The target is a LytR C-terminal domain-containing protein from Pseudonocardiaceae.

Target sequence: MPLRVYNNSTITGLAARGAADFEAAGWTVTDTGGYNGRIPVSTVYYREGTAEKDAADFLADAFGLRAQPRFDGIEDSSPGVIVILTKDYQGA

Starting nanobody, numbered sequentially along the chain: QVQLQESGGGLVQAGGSLRLSCAGSGRTLSDFIMAWFRQAPGKEREFVSSISRKSGYTVYRDSVKGRFTIARDNAANAVYLQMNSLKPEDTAVYYCAAIPIRRRLKYWGQGTQVTVSS

Predicted complex (target, then binder):
Amino acid sequence: MPLRVYNNSTITGLAARGAADFEAAGWTVTDTGGYNGRIPVSTVYYREGTAEKDAADFLADAFGLRAQPRFDGIEDSSPGVIVILTKDYQGA
Amino acid sequence: QVQLQESGGGLVQAGGSLRLSCAGSGRTLSDFIMAWFRQAPGKEREFVSSISRKSGYTVYRDSVKGRFTIARDNAANAVYLQMNSLKPEDTAVYYCAAIPIRRRLKYWGQGTQVTVSS
């Protein structure tokens, strides 16, 4: 289950820090970068009706994130779980 | 509070198998993400495998995928690690961990030694 990890904050390196935390817990991160949007809390996004939901729920439980279905603002159609981190992310 | 006790470690030849057990007391392990970590001499403790609280979703370190299987038995208040096709690089002290929701502090067992000889 590939993860893509994005930073929706002004905190330098937040996506890289999150990716390192997830990789240390056995997850594979395939991309990091910035996110242009407004997410109120750090959120794990999954495609509805796919195996991504169970992975997203587990990741959210493990790292104190919110889990939600992908919304229209996520332009990437590729499979995998999308993590958007903001200021509330505390780490592992 | 939860207490964890590992068992099932030992000396085994490469290619062999071991089954580690982690018995919980004080609280039901169904409240926790359960995980196995290992630590070889002179190295940092590293993640091996974890299992979710509800769905049974599992995560494995890449180097053990296909060889190790984590399982939870809530009726026995236990978690297991089946280790097959063991290699000398799997030699370590193996630790069971219970990870509570909304807390970052893990509860640890005391560890069980696994030694894989050629």

All structures and binding outcomes here are predictions from computer models, and none has been measured.

## Candidate 1

T28P in the binder's CDR1 and K54S in CDR2 replace two residues that have no lasting contact with the target. The pair is predicted to weaken binding, so the starting design is retained. Neither new residue settles against the target, and the contacts do not explain the decline.

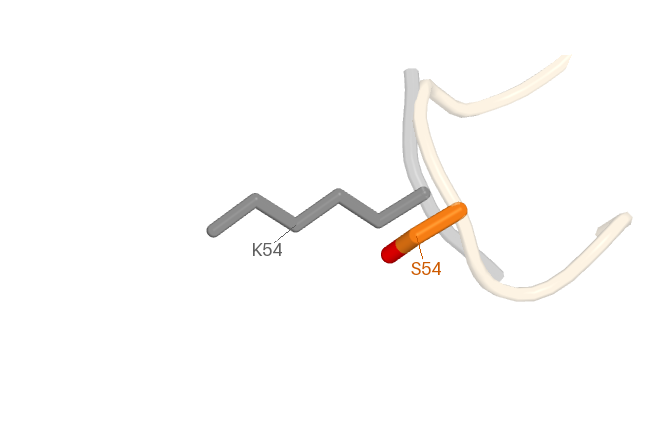
K54S is shown with the old side chain in gray and the new in orange; target residues, blue in these close-ups, are too distant to appear. Only one of the repeated predictions is pictured each time, with dashes for its possible hydrogen bonds; the text follows the consensus of the predictions, so the two can differ.

## Candidate 2

I33V shortens a CDR1 side chain that rests against target F58, D61 and A62, while S55W enlarges a CDR2 serine beside target D54. The computed call on binding is strongly unfavorable. The model can no longer place the binder reliably. Valine may leave a gap against the target helix, or tryptophan may be too bulky beside D54.

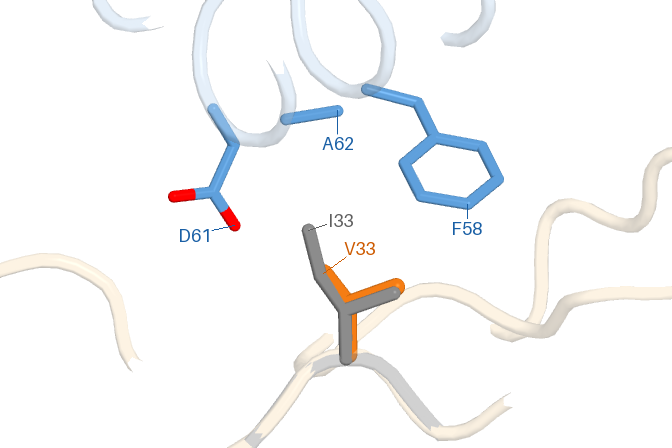
I33V is overlaid on the earlier design's pose, with target F58, D61 and A62.

## Candidate 3

I33V is combined with two CDR3 substitutions, I101L and R104Y. Binder I101 only grazes target D61, whereas R104 lies against target A92 and hydrogen-bonds to the backbone of Q90 and A92. Predicted affinity falls sharply, and no dependable binding arrangement emerges. Tyrosine cannot reproduce arginine's array of hydrogen-bond donors, which may matter, although its effect cannot be separated from the other two.

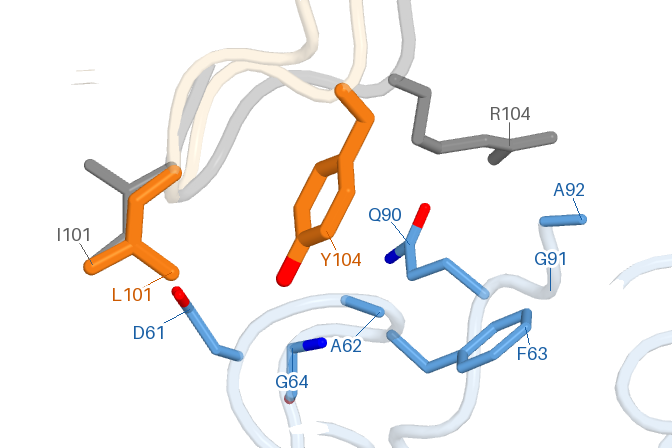
R104Y and I101L are overlaid on the earlier design's pose, near target D61 to G64 and Q90 to A92.

## Candidate 4

R53L, Y57D and R104F replace three contacting residues. In CDR2, R53 forms a salt bridge with target D61, and Y57 lies against target W27, D54, A55 and F58; R104 holds the target's C-terminal backbone. Predicted binding is far lower, with the binder's position left uncertain. Leucine and phenylalanine cannot sustain the arginines' polar interactions, and aspartate would bring a negative charge close to target D54. Any of these could contribute.

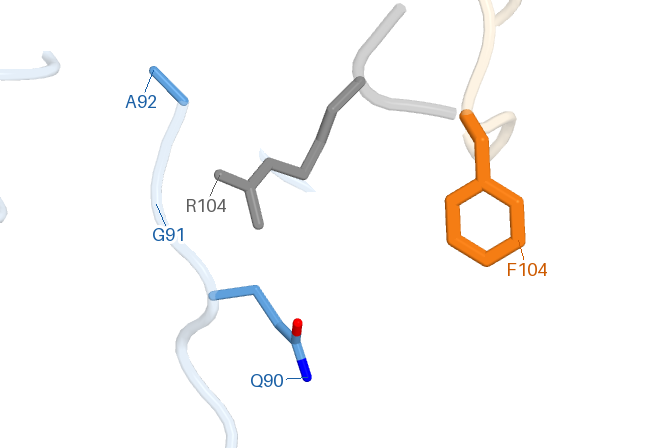
R104F is overlaid on the earlier design's pose, with target Q90, G91 and A92.

## Candidate 5

S52M lengthens a small CDR2 residue touching target F58, and Y57L removes the binder's aromatic ring from beside W27 and F58. Together they are predicted to weaken binding greatly. The modelled complex is too uncertain to assign contacts. Both new residues are hydrophobic, so the difficulty may be shape: methionine needs more room than serine, and leucine lacks tyrosine's broad, flat face.

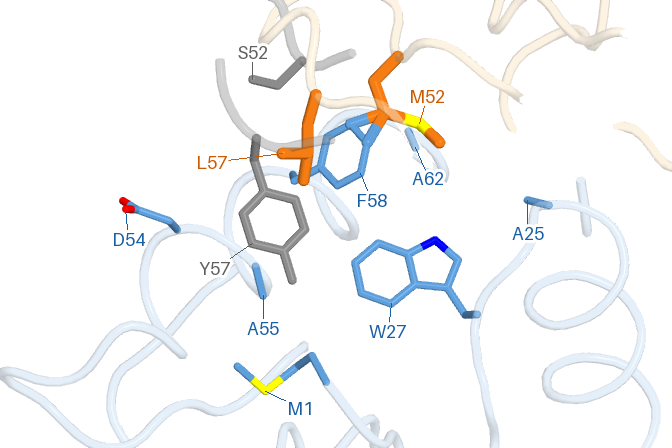
Y57L and S52M are shown with nearby target residues, including W27, D54, A55 and F58.

## Candidate 6

I33V, I101G and R104K trim the binder where it meets the target helix around F58 and D61, and alter the residue bonded to the backbone of target Q90 and A92. The predicted effect on binding is highly unfavorable, and the fit is unresolved. Lysine keeps the charge but lacks arginine's forked hydrogen-bonding group. That difference, or thinner packing at binder position 33, may be responsible.

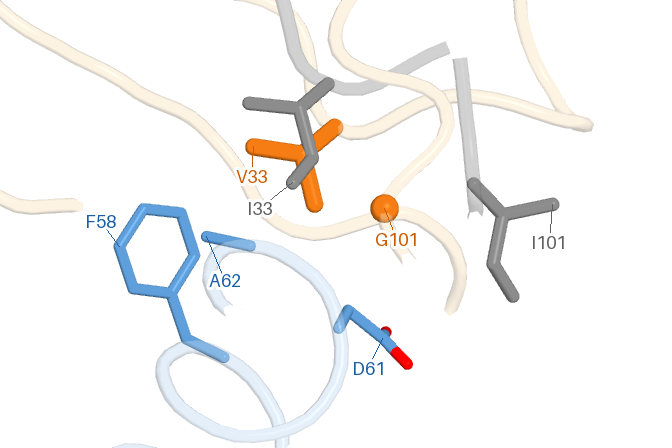
I33V and I101G are shown with target F58, D61 and A62.

## Candidate 7

S50Y and S52F put aromatic rings in place of two CDR2 serines that touch target F58, and R104H shortens the residue reaching target Q90 and A92. The binder's computed affinity drops steeply, and the model finds no convincing placement. The serines probably leave room for the F58 ring, which two more rings could crowd out. Histidine may also fall short of the target backbone.

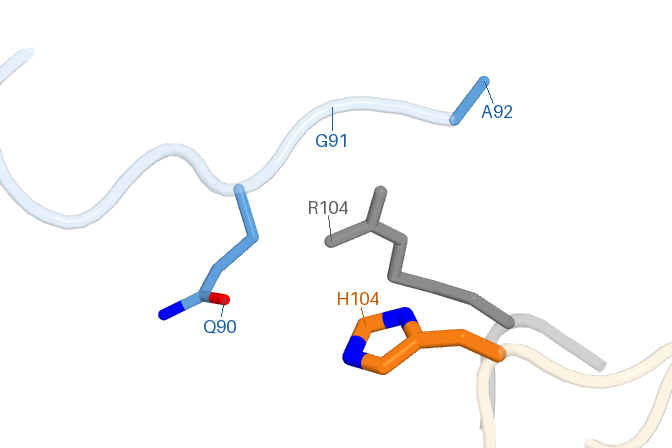
R104H is overlaid on the earlier design's pose, with target Q90, G91 and A92.

## Candidate 8

S55A and Y57F each remove a hydroxyl from a binder residue next to target D54, while I101V shortens the side chain that brushes target D61. Modelled binding is much lower, and the interface cannot be defined with confidence. Such conservative changes offer no clear explanation. The tyrosine hydroxyl may suit the polar surroundings of D54, but this candidate does not test it alone.

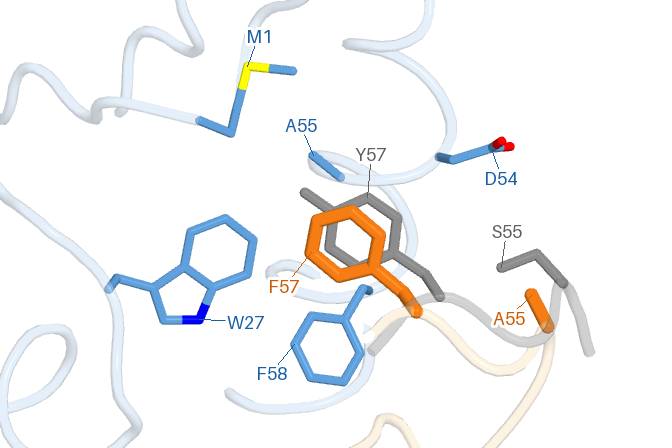
Y57F and S55A are shown with target M1, W27, D54, A55 and F58.

## Candidate 9

S55G and I101G remove the binder side chains that touch target D54 and skim target D61. The pair is predicted to improve binding, and both substitutions are carried forward in the best design so far. Neither glycine keeps a persistent target contact, but binder R103 now rests against target Q90. Glycine permits backbone shapes that other residues disfavor, so the loops may settle more comfortably. I101G also appears in candidate 6, so it does not guarantee a gain.

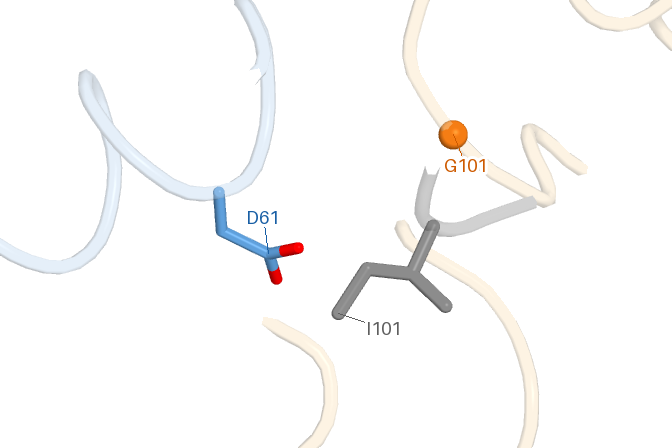
I101G is shown with target D61.

## Candidate 10

R53Q, Y57F and V59I all alter CDR2. Binder R53 pairs with target D61, Y57 spans the patch around target W27 and F58, and V59 touches target G26, W27 and F58. Against the best design so far, the computed verdict is strongly unfavorable. No trustworthy complex results. Neutral glutamine cannot form the salt bridge, and isoleucine may overfill valine's space. Y57F, shared with candidate 8, is also a suspect.

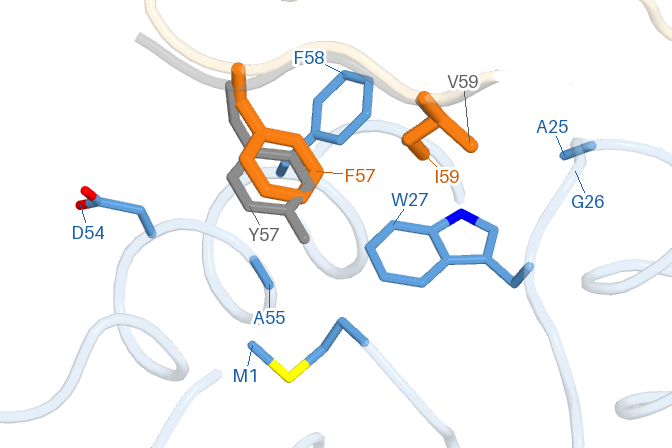
Y57F and V59I are shown with nearby target residues, including G26, W27, D54 and F58.

## Candidate 11

I33V again shortens the side chain against target F58, D61 and A62. It comes with R103L in CDR3, where the arginine touches target Q90 and hydrogen-bonds to its backbone. Expected affinity falls a long way, and the binder's orientation becomes unclear. Leucine's side chain cannot supply that bond. Every candidate containing I33V has fared badly, suggesting that isoleucine's extra carbon matters, though the substitution is never made alone.

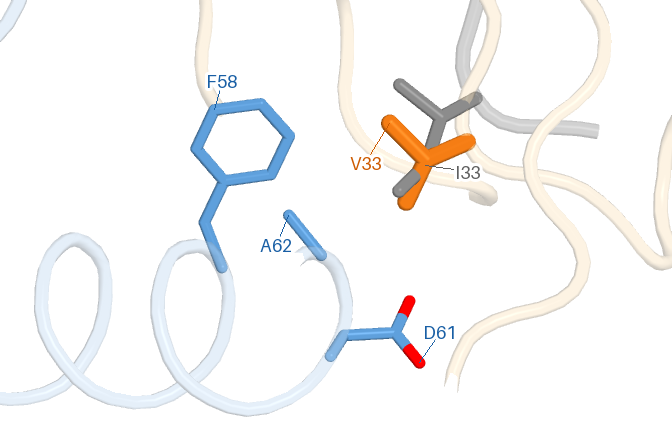
I33V is shown with target F58, D61 and A62.

## Candidate 12

Y57K replaces the binder's ring against target W27, D54, A55 and F58, and R103L removes the arginine bonded to target Q90. Binding is predicted to be far lower, with no reliable geometry for the complex. Lysine could in principle pair with target D54, but its narrow, charged side chain would probably cover the aromatic patch poorly. Losing the Q90 bond may add to the cost.

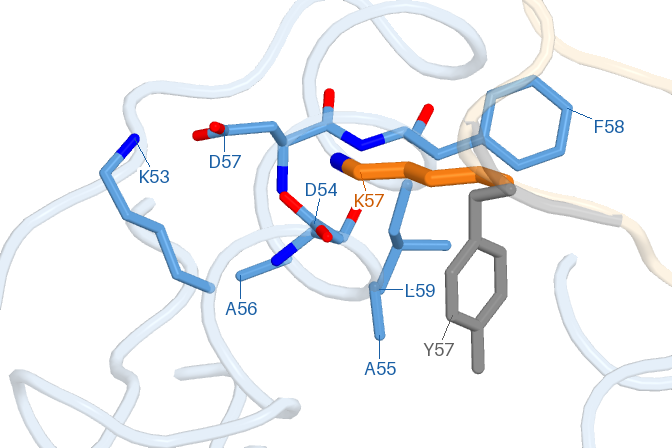
Y57K is overlaid on the earlier design's pose, with target K53 through L59.

## Candidate 13

I33T makes the binder's contact with target F58, D61 and A62 more polar, and R53K changes the salt-bridge partner of D61. R102D reverses the charge of a CDR3 residue lying against target F63 and G64. The three are predicted to weaken binding severely, and the model loses a definite binding position. Threonine offers less nonpolar surface, lysine has a different reach, and aspartate may be repelled by this acidic part of the target.

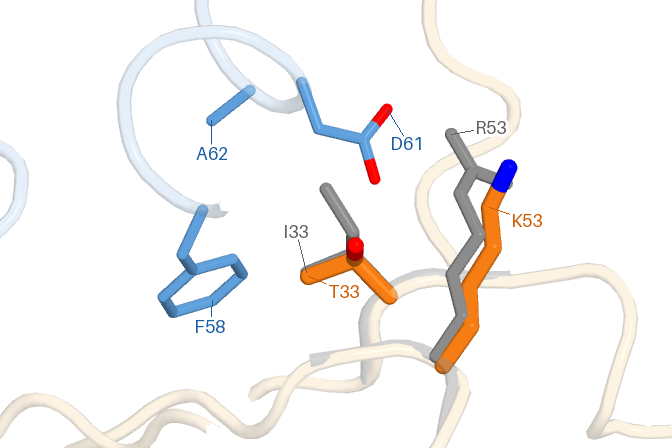
I33T and R53K are overlaid on the earlier design's pose, with target F58, D61 and A62.

## Candidate 14

S50G and I51V shrink neighboring CDR2 residues; the serine lies against target F58, which the isoleucine only just reaches. The prediction for binding is very unfavorable, and the resulting contacts cannot be trusted. Glycine may leave a hollow beside F58, or the pair may loosen the binder strand supporting it. Taken with candidate 7, this hints that position 50 needs a side chain, but a small one.

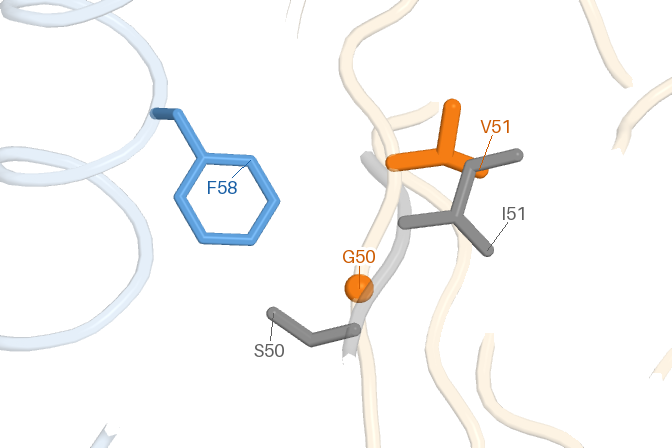
S50G and I51V are shown with target F58.

## Candidate 15

I51E, Y57L and R102H change the binder's marginal contact with target F58, its broad contact around W27 and F58, and its contact with F63 and G64, respectively. Modelled affinity declines steeply, and no well-supported arrangement is found. Y57L again removes the aromatic face. Position 51 usually points into a nanobody's core, so a charged glutamate there might also disturb the fold.

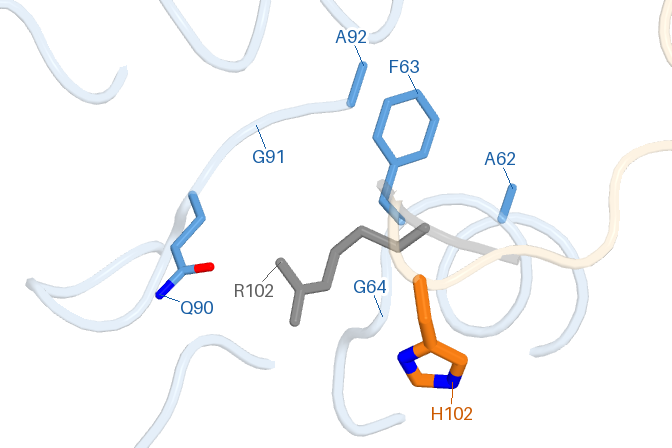
R102H is overlaid on the earlier design's pose, with target A62 to G64 and Q90 to A92.

## Candidate 16

T28P, G56N and P100G alter one residue in each CDR, none of which has a consistent target contact. Predicted binding is higher, and all three are carried forward in the best design so far. Binder N56 forms a hydrogen bond with target D54, its amide being a suitable donor for that acidic residue. P28 and G100 make no lasting contact, and binder R103 no longer rests against target Q90. The new bond is a plausible source of the gain, but changes in loop shape could also contribute.

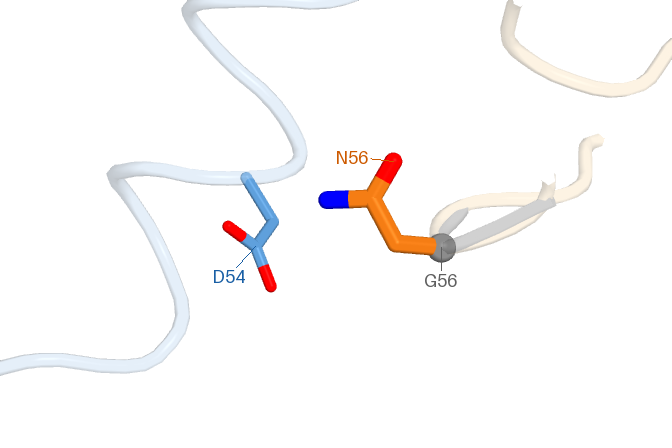
G56N is shown with target D54.

## Candidate 17

I33F enlarges the binder residue against target F58, D61 and A62, while I51L reshapes one at the fringe of F58. The pair is predicted to weaken binding greatly, leaving the complex poorly defined. Phenylalanine may be too large for the space against the helix. Since candidates with smaller residues at position 33 also fare badly, a close fit to isoleucine seems likely.

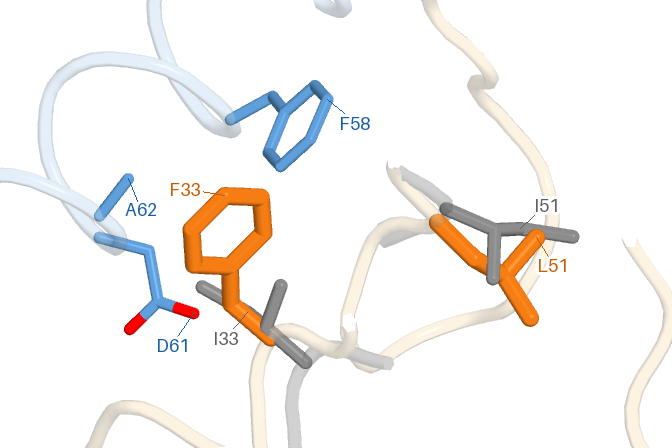
I33F and I51L are shown with target F58, D61 and A62.

## Final design

The best design overall is candidate 16, which carries T28P, S55G, G56N, P100G and I101G. It is predicted to bind far better than the starting nanobody, and its interface is modelled with confidence.

Final sequence: QVQLQESGGGLVQAGGSLRLSCAGSGRPLSDFIMAWFRQAPGKEREFVSSISRKGNYTVYRDSVKGRFTIARDNAANAVYLQMNSLKPEDTAVYYCAAIGGRRRLKYWGQGTQVTVSS

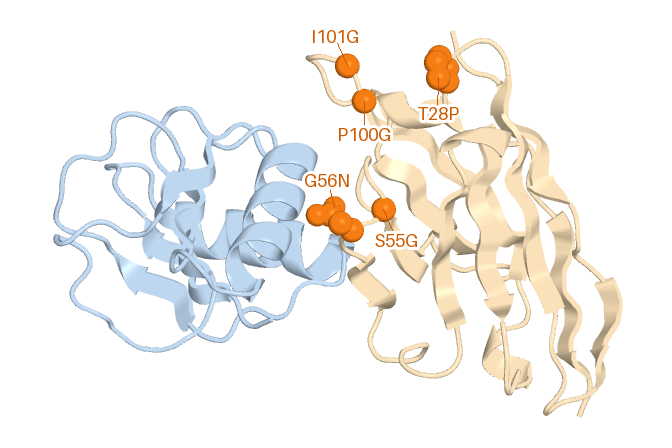
The final complex shows the target in pale blue, the binder in pale orange and side chains that differ from the start as orange spheres.

## What the predictions favor

The predictions favor a close fit around target F58 and the neighboring helix and loop. On the binder, this means a medium-sized hydrophobic isoleucine at 33, small serines at 50 and 52, an aromatic tyrosine at 57 and a compact valine at 59. Framework F47 extends this surface over target A25 and G26.

The target's acidic residues suit complementary polar partners: binder R53 for a salt bridge to D61, and N56 for a hydrogen bond to D54. Binder R104 also stays in the interface, though it now lies against target F63 instead of the C-terminal backbone.

The predicted gains come from changing loop positions with little or no initial contact, including glycines at 55, 100 and 101. Because all substitutions are made in groups, individual preferences remain inferences. On that evidence, the changes to avoid are resizing I33, crowding or hollowing the space around target F58, replacing Y57 even with phenylalanine, and exchanging the contacting arginines, even for lysine.